# A nanobody against a Par3/HAL N-terminal domain protein

The starting design is a nanobody that rests CDR2, CDR3 and part of its framework against strands and loops of its target, a Par3/HAL N-terminal domain-containing protein from Pelagomonadales. Every structure and binding effect described here is a computed prediction, not a measurement.

Target sequence, possibly a single domain of the protein: MLDVVVRDKCIKVSCGAATQRVKWLGHVGIARYDDKTYQGWKQLGVPTKITKADGVELDPGAVVREVLNDGDTVYVSHSLEPQDAERQD

Starting nanobody: QVQLVESGGGLVQPGGSLRLSCAASGFTISRYTMAWFRQAPGKEREGVSWLFPSGDSTTYVDSVKDRFTISRHNANNTVYLQMNMLKPEDTAIYYCAALRPGYDPLLLEGYAYWGQGTQVTVSS

Structure prediction before any mutation:
């Protein structure tokens, strides 16, 4: 179980054997940022950077179990800002 | 008027514990991401712990994980930071802050309200 933080929301994500790539956490977090539709990419676009709390950047291609432990937190940056981007073209 | 007032700082020996309090007025803390930051002499203010709305999810910077616990008491509109196994490296002024809704919790400019700070000193 990992915490995925997108803006002011903390989203708990279950990874199973944690064989997914780090970029997958970014996509899941952005999608679930909209907790009513699970289509958060409409507001936020795509993940652009995934970091630890201290700002250390994770490789989006890395395998989750190799770089993260159960109970860890990641912070997801996104390509669109809600005020400036009302849809993705 | 929104106000955040920290208390509970002091001098403590290494390995000791302190509990910081942040009393809020003028808004309901349960609707906001609340955070503790700290600033050591000569260093930049850094995030320590975050308490998210709804579900009471909590996060920590790695250096304090498993030693510090952020919590809140809604009836008193107060946020707490329980600090255990304190180290000299934890010496700093600790600030309570409230994040503007929808802002990035890691960026200082997203925080609308700050307390005045409370000093924590960990020394023999």
């Amino acid at each position: 179980m990992l915490d995925v933080v997108v803006r002011d929301k903390c989203i708990k994500v279950s990874c199973g054997a944690a064989t997914q790539r780090v970029k997958w956490l970014g996509h899941v977090g952005i999608a679930r940022y909209d907790d009513k539709t699970y289509q958060g990419w409409k507001q936020l676009g795509v993940p652009t950077k995934i970091t630890k709390a201290d700002g250390v950047e994770l490789d989006p291609g890395a395998v989750v179990r190799e770089v993260l432990n159960d109970g860890d937190t990641v912070y997801v940056s996104h390509s669109l800002e809600p005020q400036d981007a009302e849809r993705q073209d | 008027q929104v106000q955040l007032v920290e208390s509970g700082g002091g001098l403590v020996q290494p390995g000791g514990s302190l509990r910081l309090s942040c009393a809020a007025s003028g808004f309901t803390i349960s609707r906001y991401t609340m955070a503790w930051f700290r600033q050591a002499p000569g260093k930049e203010r850094e995030g320590v712990s975050w308490l998210f709305p709804s579900g009471d999810s909590t996060t920590y910077v790695d250096s304090v994980k498993d030693r510090f616990t952020i919590s809140r008491h809604n009836a008193n509109n107060t946020v707490y930071l329980q600090m255990n196994m304190l180290k000299p490296e934890d010496t700093a002024i600790y600030y309570c802050a409230a994040l503007r809704p929808g802002y990035d919790p890691l960026l200082l400019e997203g925080y609308a309200y700050w307390g005045q700070g409370t000093q924590v000193t960990v020394s023999s």

Numbering is sequential along each chain and follows no antibody scheme. In CDR2, W50 lies against target A53, F52 covers target V5, D8 and C10, and S57 also meets C10. Binder T59 touches target T73 and hydrogen-bonds to target Y75. Framework residues D62 and K65 form salt bridges with target K52 and D72, respectively.

In CDR3, the backbone of G102 and Y103 hydrogen-bonds to the target's R7–D8 loop, and L99 leans on D8. Binder P105 sits against target V5, R7 and Y75, and L106 against target A53 and Y75. Each mutant is built from and compared with the reference, meaning the best design so far.

## Around the target's R7–D8 loop

The CDR3 swap P101K is expected to enhance affinity. Both proline and lysine only graze target D8, so the contacts do not explain the gain. Lysine may relax the loop or complement the acidic target surface nearby. This mutant becomes the reference.

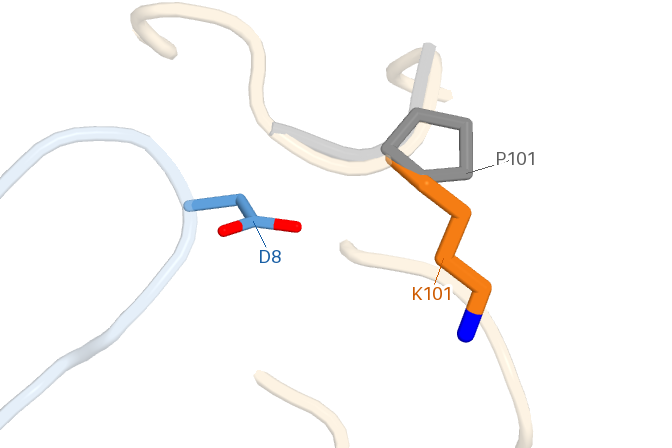
P101K beside target D8, with the old side chain in gray, the new one in orange and target residues in blue. Dashes in these pictures mark polar contacts in a single prediction; the text counts only contacts that most of the models share.

With T33N in CDR1, predicted affinity is about the same. Threonine hardly reaches target D8, whereas asparagine hydrogen-bonds to its backbone. However, binder L99 loses its packing against D8, and the two changes may cancel. The reference keeps T33.

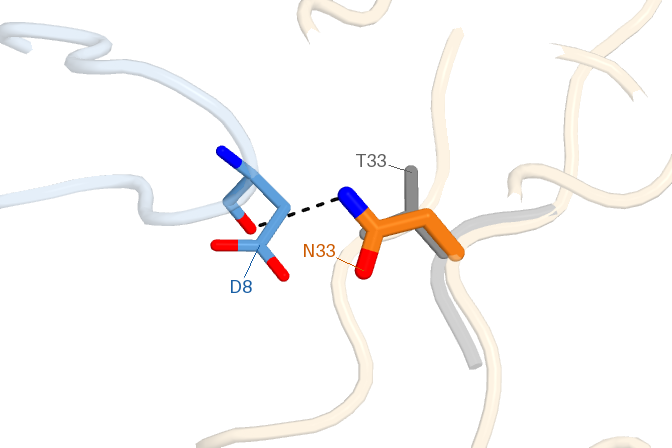
T33N beside target D8.

Together, the CDR2 swaps F52N and S57E are expected to reduce affinity greatly. In the reference, F52 spreads over target V5, D8, K9 and C10, and S57 touches C10. The mutant cannot be placed reliably on the target. Losing the aromatic surface is a plausible cause, but its effect cannot be separated from that of the added charge.

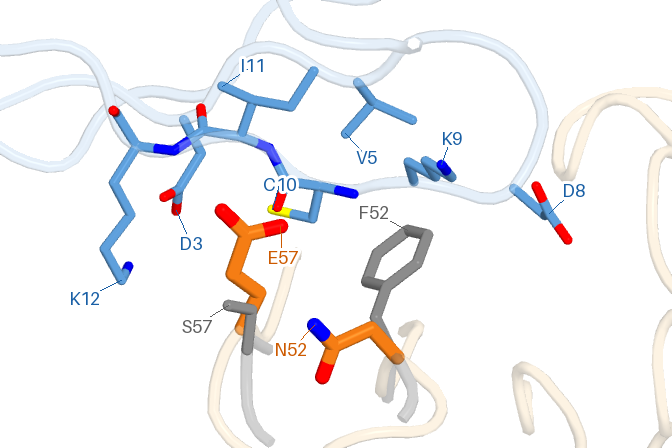
F52N and S57E overlaid on the reference pose, near target V5, D8, K9 and C10.

G102E, in CDR3, gives much lower predicted affinity. Glycine bonds through its backbone to target R7 and D8, while the glutamate mutant has no dependable binding pose. A negative side chain may be unwelcome so close to target D8 and D84.

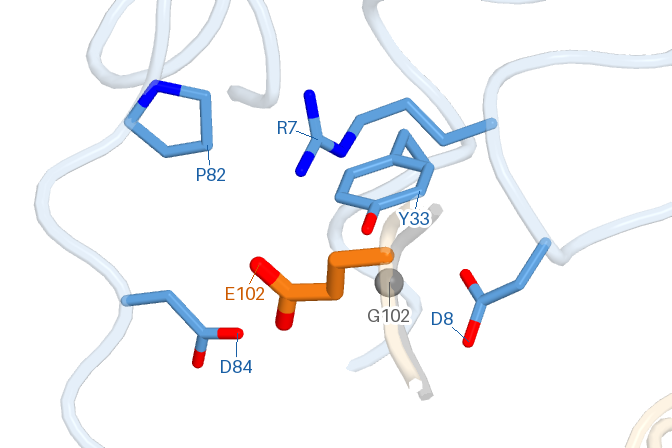
G102E among target R7, D8, Y33, P82 and D84.

## CDR3 beside target Y75

Predicted affinity is higher with D104F. Aspartate only brushes target R7, whereas phenylalanine lies against target Y75, although binder P105 gives up its contact with R7. Replacing a little-used charge with a ring that can pack against tyrosine probably outweighs that loss. F104 joins K101 in the reference.

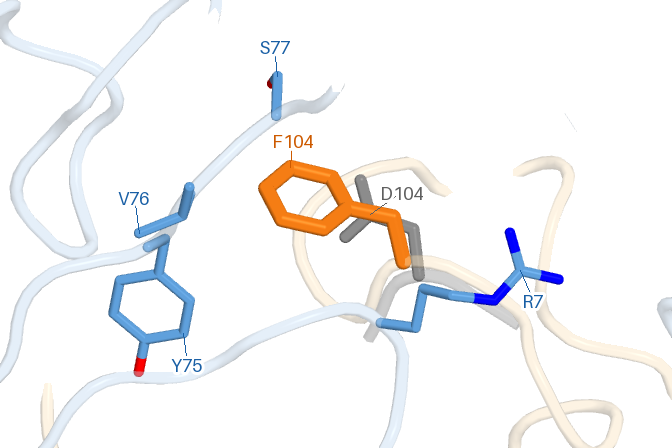
D104F with target R7, Y75, V76 and S77.

Next door, P105V leaves predicted affinity essentially unchanged. Valine, compact and nonpolar like proline, keeps the contacts with target V5 and Y75. It also has the backbone NH that proline lacks, and a hydrogen bond to the target's R7 backbone appears. Meanwhile, binder F104 shifts from target Y75 to R7 and H78, perhaps offsetting the new bond. P105 stays.

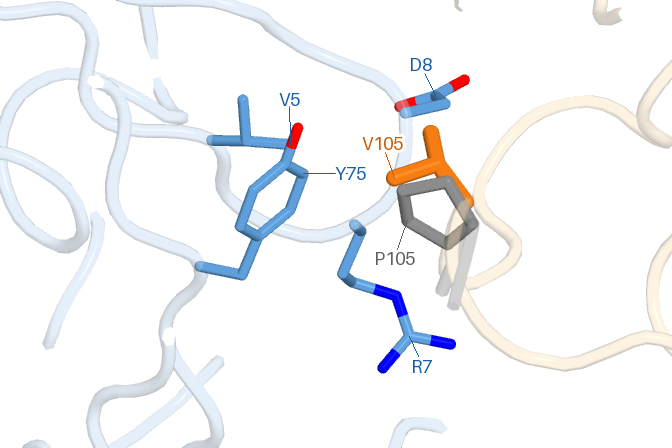
P105V with target V5, R7, D8 and Y75.

## CDR1 and the contacts around target V5

The CDR1 swap Y32D is expected to reduce affinity sharply. Y32 has no persistent target contact, yet the mutant has no reliable pose, so direct contacts cannot explain the result. The tyrosine may support the nanobody's own loops, or aspartate may be repelled by the target's acidic C-terminal end.

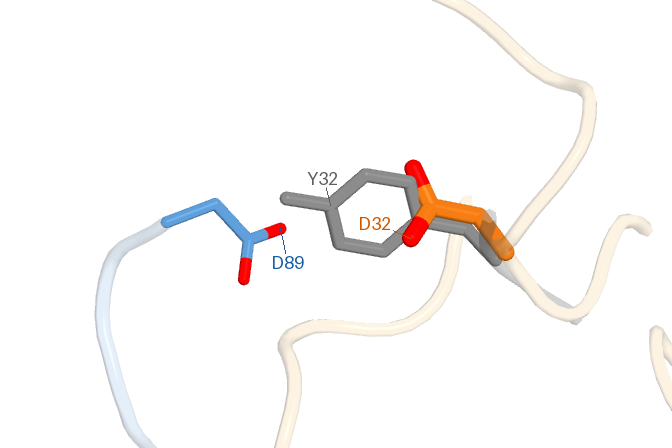
Y32D overlaid on the reference pose, with target D89.

For F52L in CDR2, predicted affinity is far lower. Phenylalanine spans target V5, D8, K9 and C10, and with leucine the placement becomes uncertain. This swap isolates position 52 and suggests that hydrophobicity alone is insufficient: the broad, flat ring seems to matter.

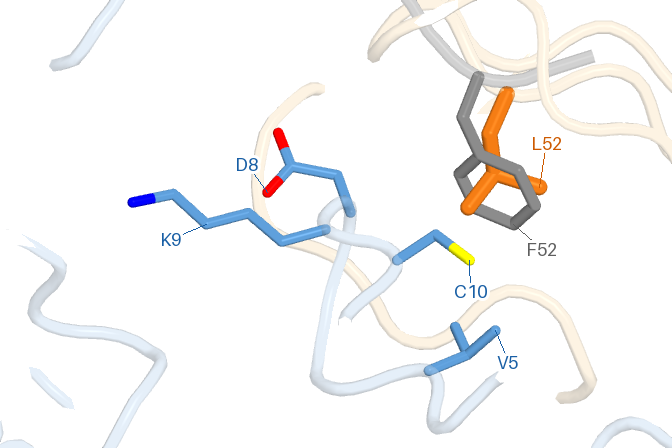
F52L with target V5, D8, K9 and C10.

Back in CDR3, P105M is expected to reduce affinity by a wide margin. Proline fits against target V5 and Y75, but no convincing complex emerges with methionine. Since valine is tolerated, a reasonable inference is that the longer side chain does not fit.

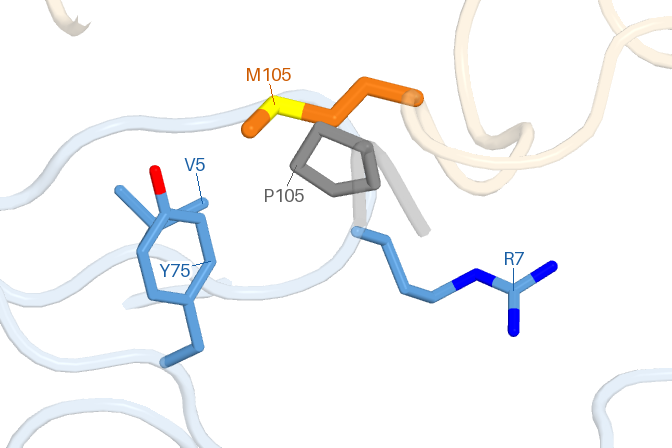
P105M with target V5, R7 and Y75.

Pairing P105D with L106N makes predicted affinity much lower. The original residues cover target V5, A53 and Y75, and the mutant finds no trustworthy pose. Burying polar groups against this largely nonpolar patch is probably costly, though neither swap can be blamed alone.

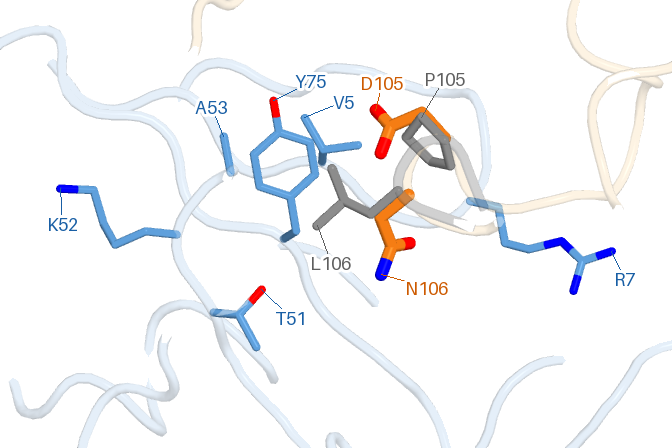
P105D and L106N overlaid on the reference pose, near target V5, A53 and Y75.

## CDR3 and the target's C-terminal end

R100P, in CDR3, is expected to reduce affinity. Arginine makes only glancing contact with target D8, and proline makes no lasting contact at all. Elsewhere, binder F52 loses target K9 and binder L99 loses target D8. Proline's restricted backbone may reshape the loop and disturb neighboring contacts.

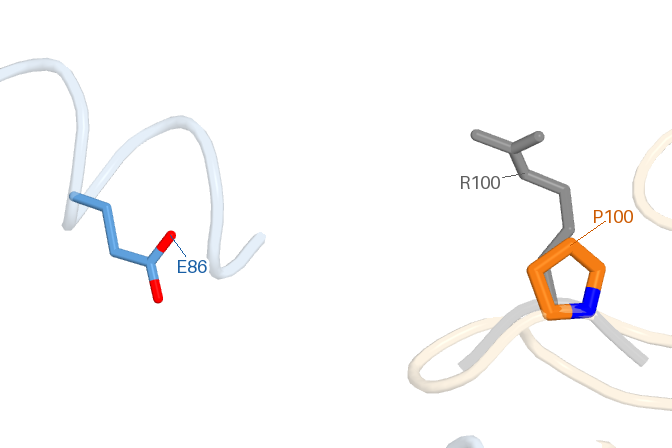
R100P with target E86.

With T33V in CDR1 and G102Y in CDR3, predicted affinity is higher. V33 packs against target D8, which threonine only skims. Y102 keeps the backbone hydrogen bonds to target R7 and D8 and adds packing against target D84 and E86, so this position need not be glycine. Either swap or both may supply the gain, and both enter the reference.

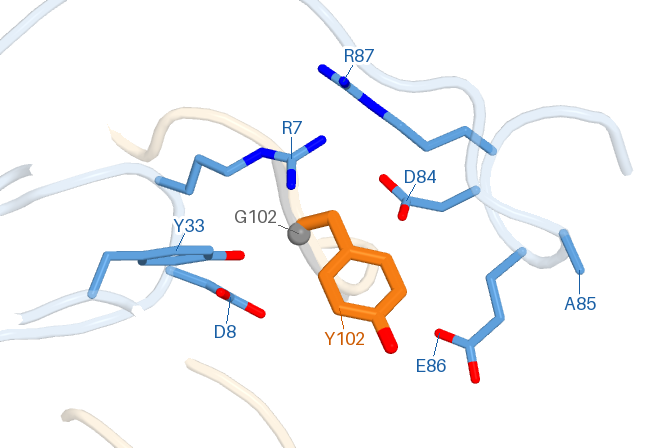
G102Y among target R7, D8, D84 and E86.

The combination of F52E and Y102V is expected to reduce affinity severely. It removes the ring covering target V5 and D8 through C10, as well as the ring against target D84 and E86, and leaves the pose unresolved. Given the F52L result, the swap at binder position 52 could be enough, but the share due to valine is unknown.

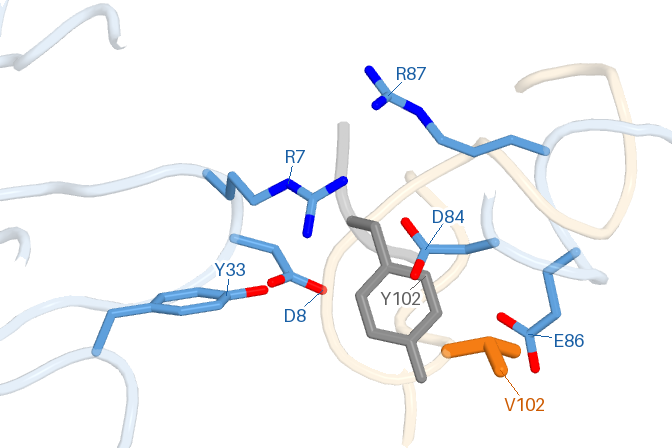
Y102V overlaid on the reference pose, near target R7, D8, D84 and E86.

Y102R on its own gives lower predicted affinity. The backbone bonds to target R7 and D8 survive, but arginine rests against target A85 in place of D84 and E86. A positive charge might seem ideal beside those acids, yet tyrosine's packing appears to be worth more.

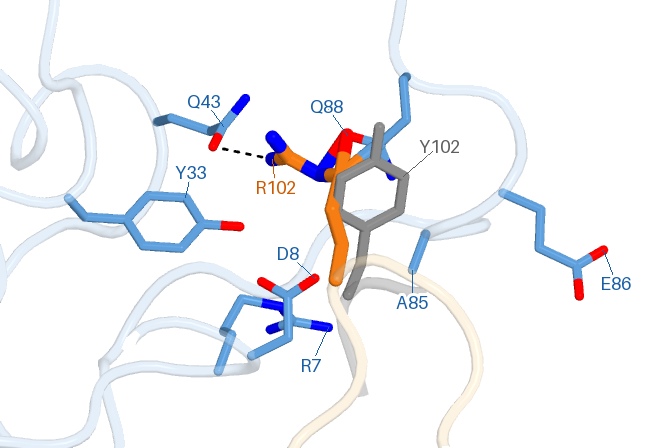
Y102R with target R7, D8, A85 and E86.

One residue earlier, K101N is expected to reduce affinity greatly. In the current reference, K101 lies against target E86, while the asparagine mutant cannot be positioned with confidence. Lysine's reach and positive charge may both suit this acidic region, which would also fit its advantage over proline.

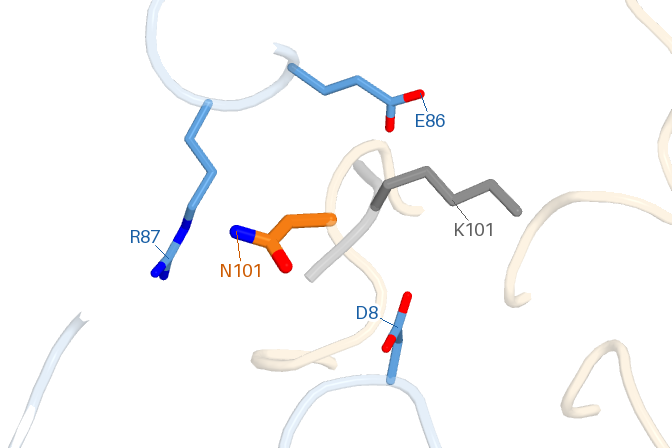
K101N overlaid on the reference pose, with target D8, E86 and R87.

## The target's strands and neighboring loops

With P105I in CDR3, predicted affinity is far lower. Locally, isoleucine behaves like valine, keeping target V5 and Y75 and adding a backbone hydrogen bond to target R7. Binder F104 also gains contact with R7. However, binder W50, V61 and L106 all lose their packing against target A53. The extra bulk may lever the nanobody away from that part of the site.

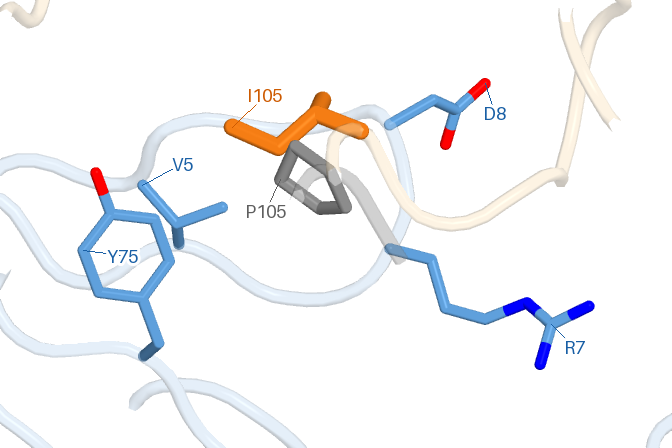
P105I with target V5, R7, D8 and Y75.

T58Y in CDR2 together with Y103E in CDR3 is expected to reduce affinity steeply. T58 scarcely meets target D3, whereas Y103 bonds backbone to backbone with target D8 and lies against target R87. The mutant has no well-defined pose. Trading a ring for an acid near D8 could be responsible, as could crowding at position 58.

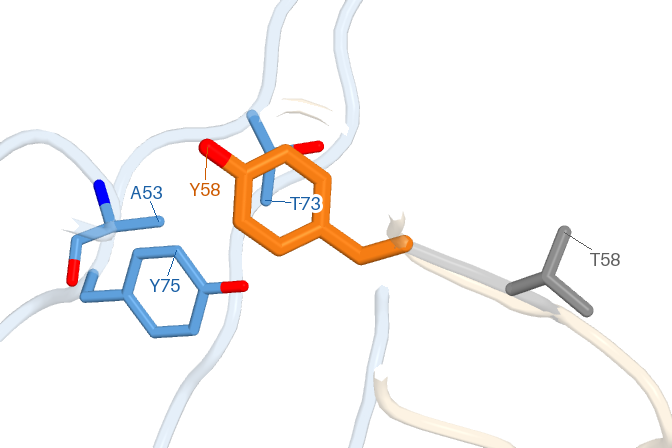
T58Y overlaid on the reference pose, with target A53, T73 and Y75.

For V33I in CDR1, predicted affinity is lower. Both side chains pack against target D8, but with isoleucine, binder L99 no longer does. The added carbon may crowd L99 aside without offering the compensating hydrogen bond seen with asparagine. V33 stays.

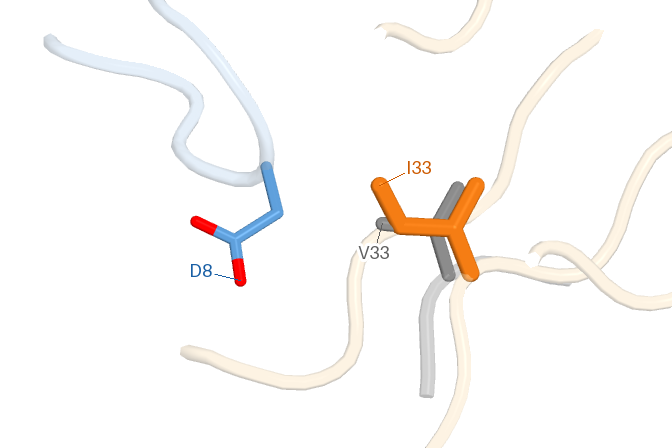
V33I beside target D8.

## The whole interface

The best design carries T33V, P101K, G102Y and D104F. Its predicted affinity is much higher than that of the starting nanobody, and its interface is modelled with confidence.

Final nanobody: QVQLVESGGGLVQPGGSLRLSCAASGFTISRYVMAWFRQAPGKEREGVSWLFPSGDSTTYVDSVKDRFTISRHNANNTVYLQMNMLKPEDTAIYYCAALRKYYFPLLLEGYAYWGQGTQVTVSS

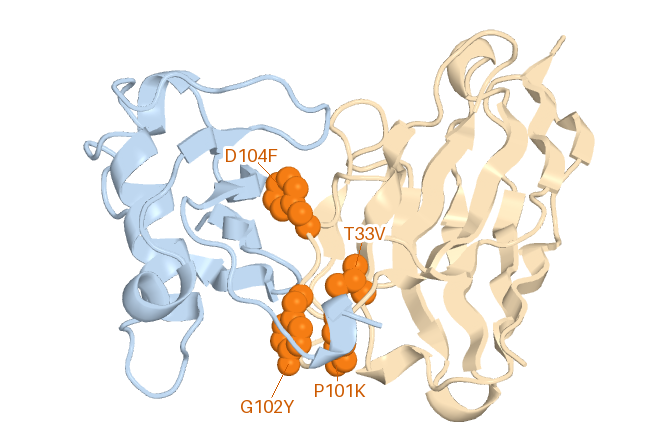
The final complex, with the target in pale blue, the binder in pale orange and the side chains that differ from the start as orange spheres.

On the target's strands, the predictions favor aromatic and closely fitting nonpolar side chains. Binder F52 covers target V5 and D8 through C10, F104 meets target Y75, and a compact proline or valine at 105 fits against target V5 and Y75. Binder W50, V61 and L106 hold target A53. The T59 hydrogen bond and the D62 and K65 salt bridges persist from the starting nanobody, though no swap tests them.

Around the target's R7–D8 loop and acidic C-terminal end, the predictions favor backbone hydrogen bonds from binder positions 102 and 103, lysine at 101, and valine at 33 together with tyrosine at 102, with L99 still against target D8.

They disfavor removing the binder's ring at 52, introducing an acid at 32 or 102, placing proline at 100, and enlarging 33 or 105 beyond valine with a nonpolar side chain. Polar replacements of the 105–106 pair also fare poorly. Throughout, a new contact has to be weighed against what the swap is predicted to dislodge elsewhere.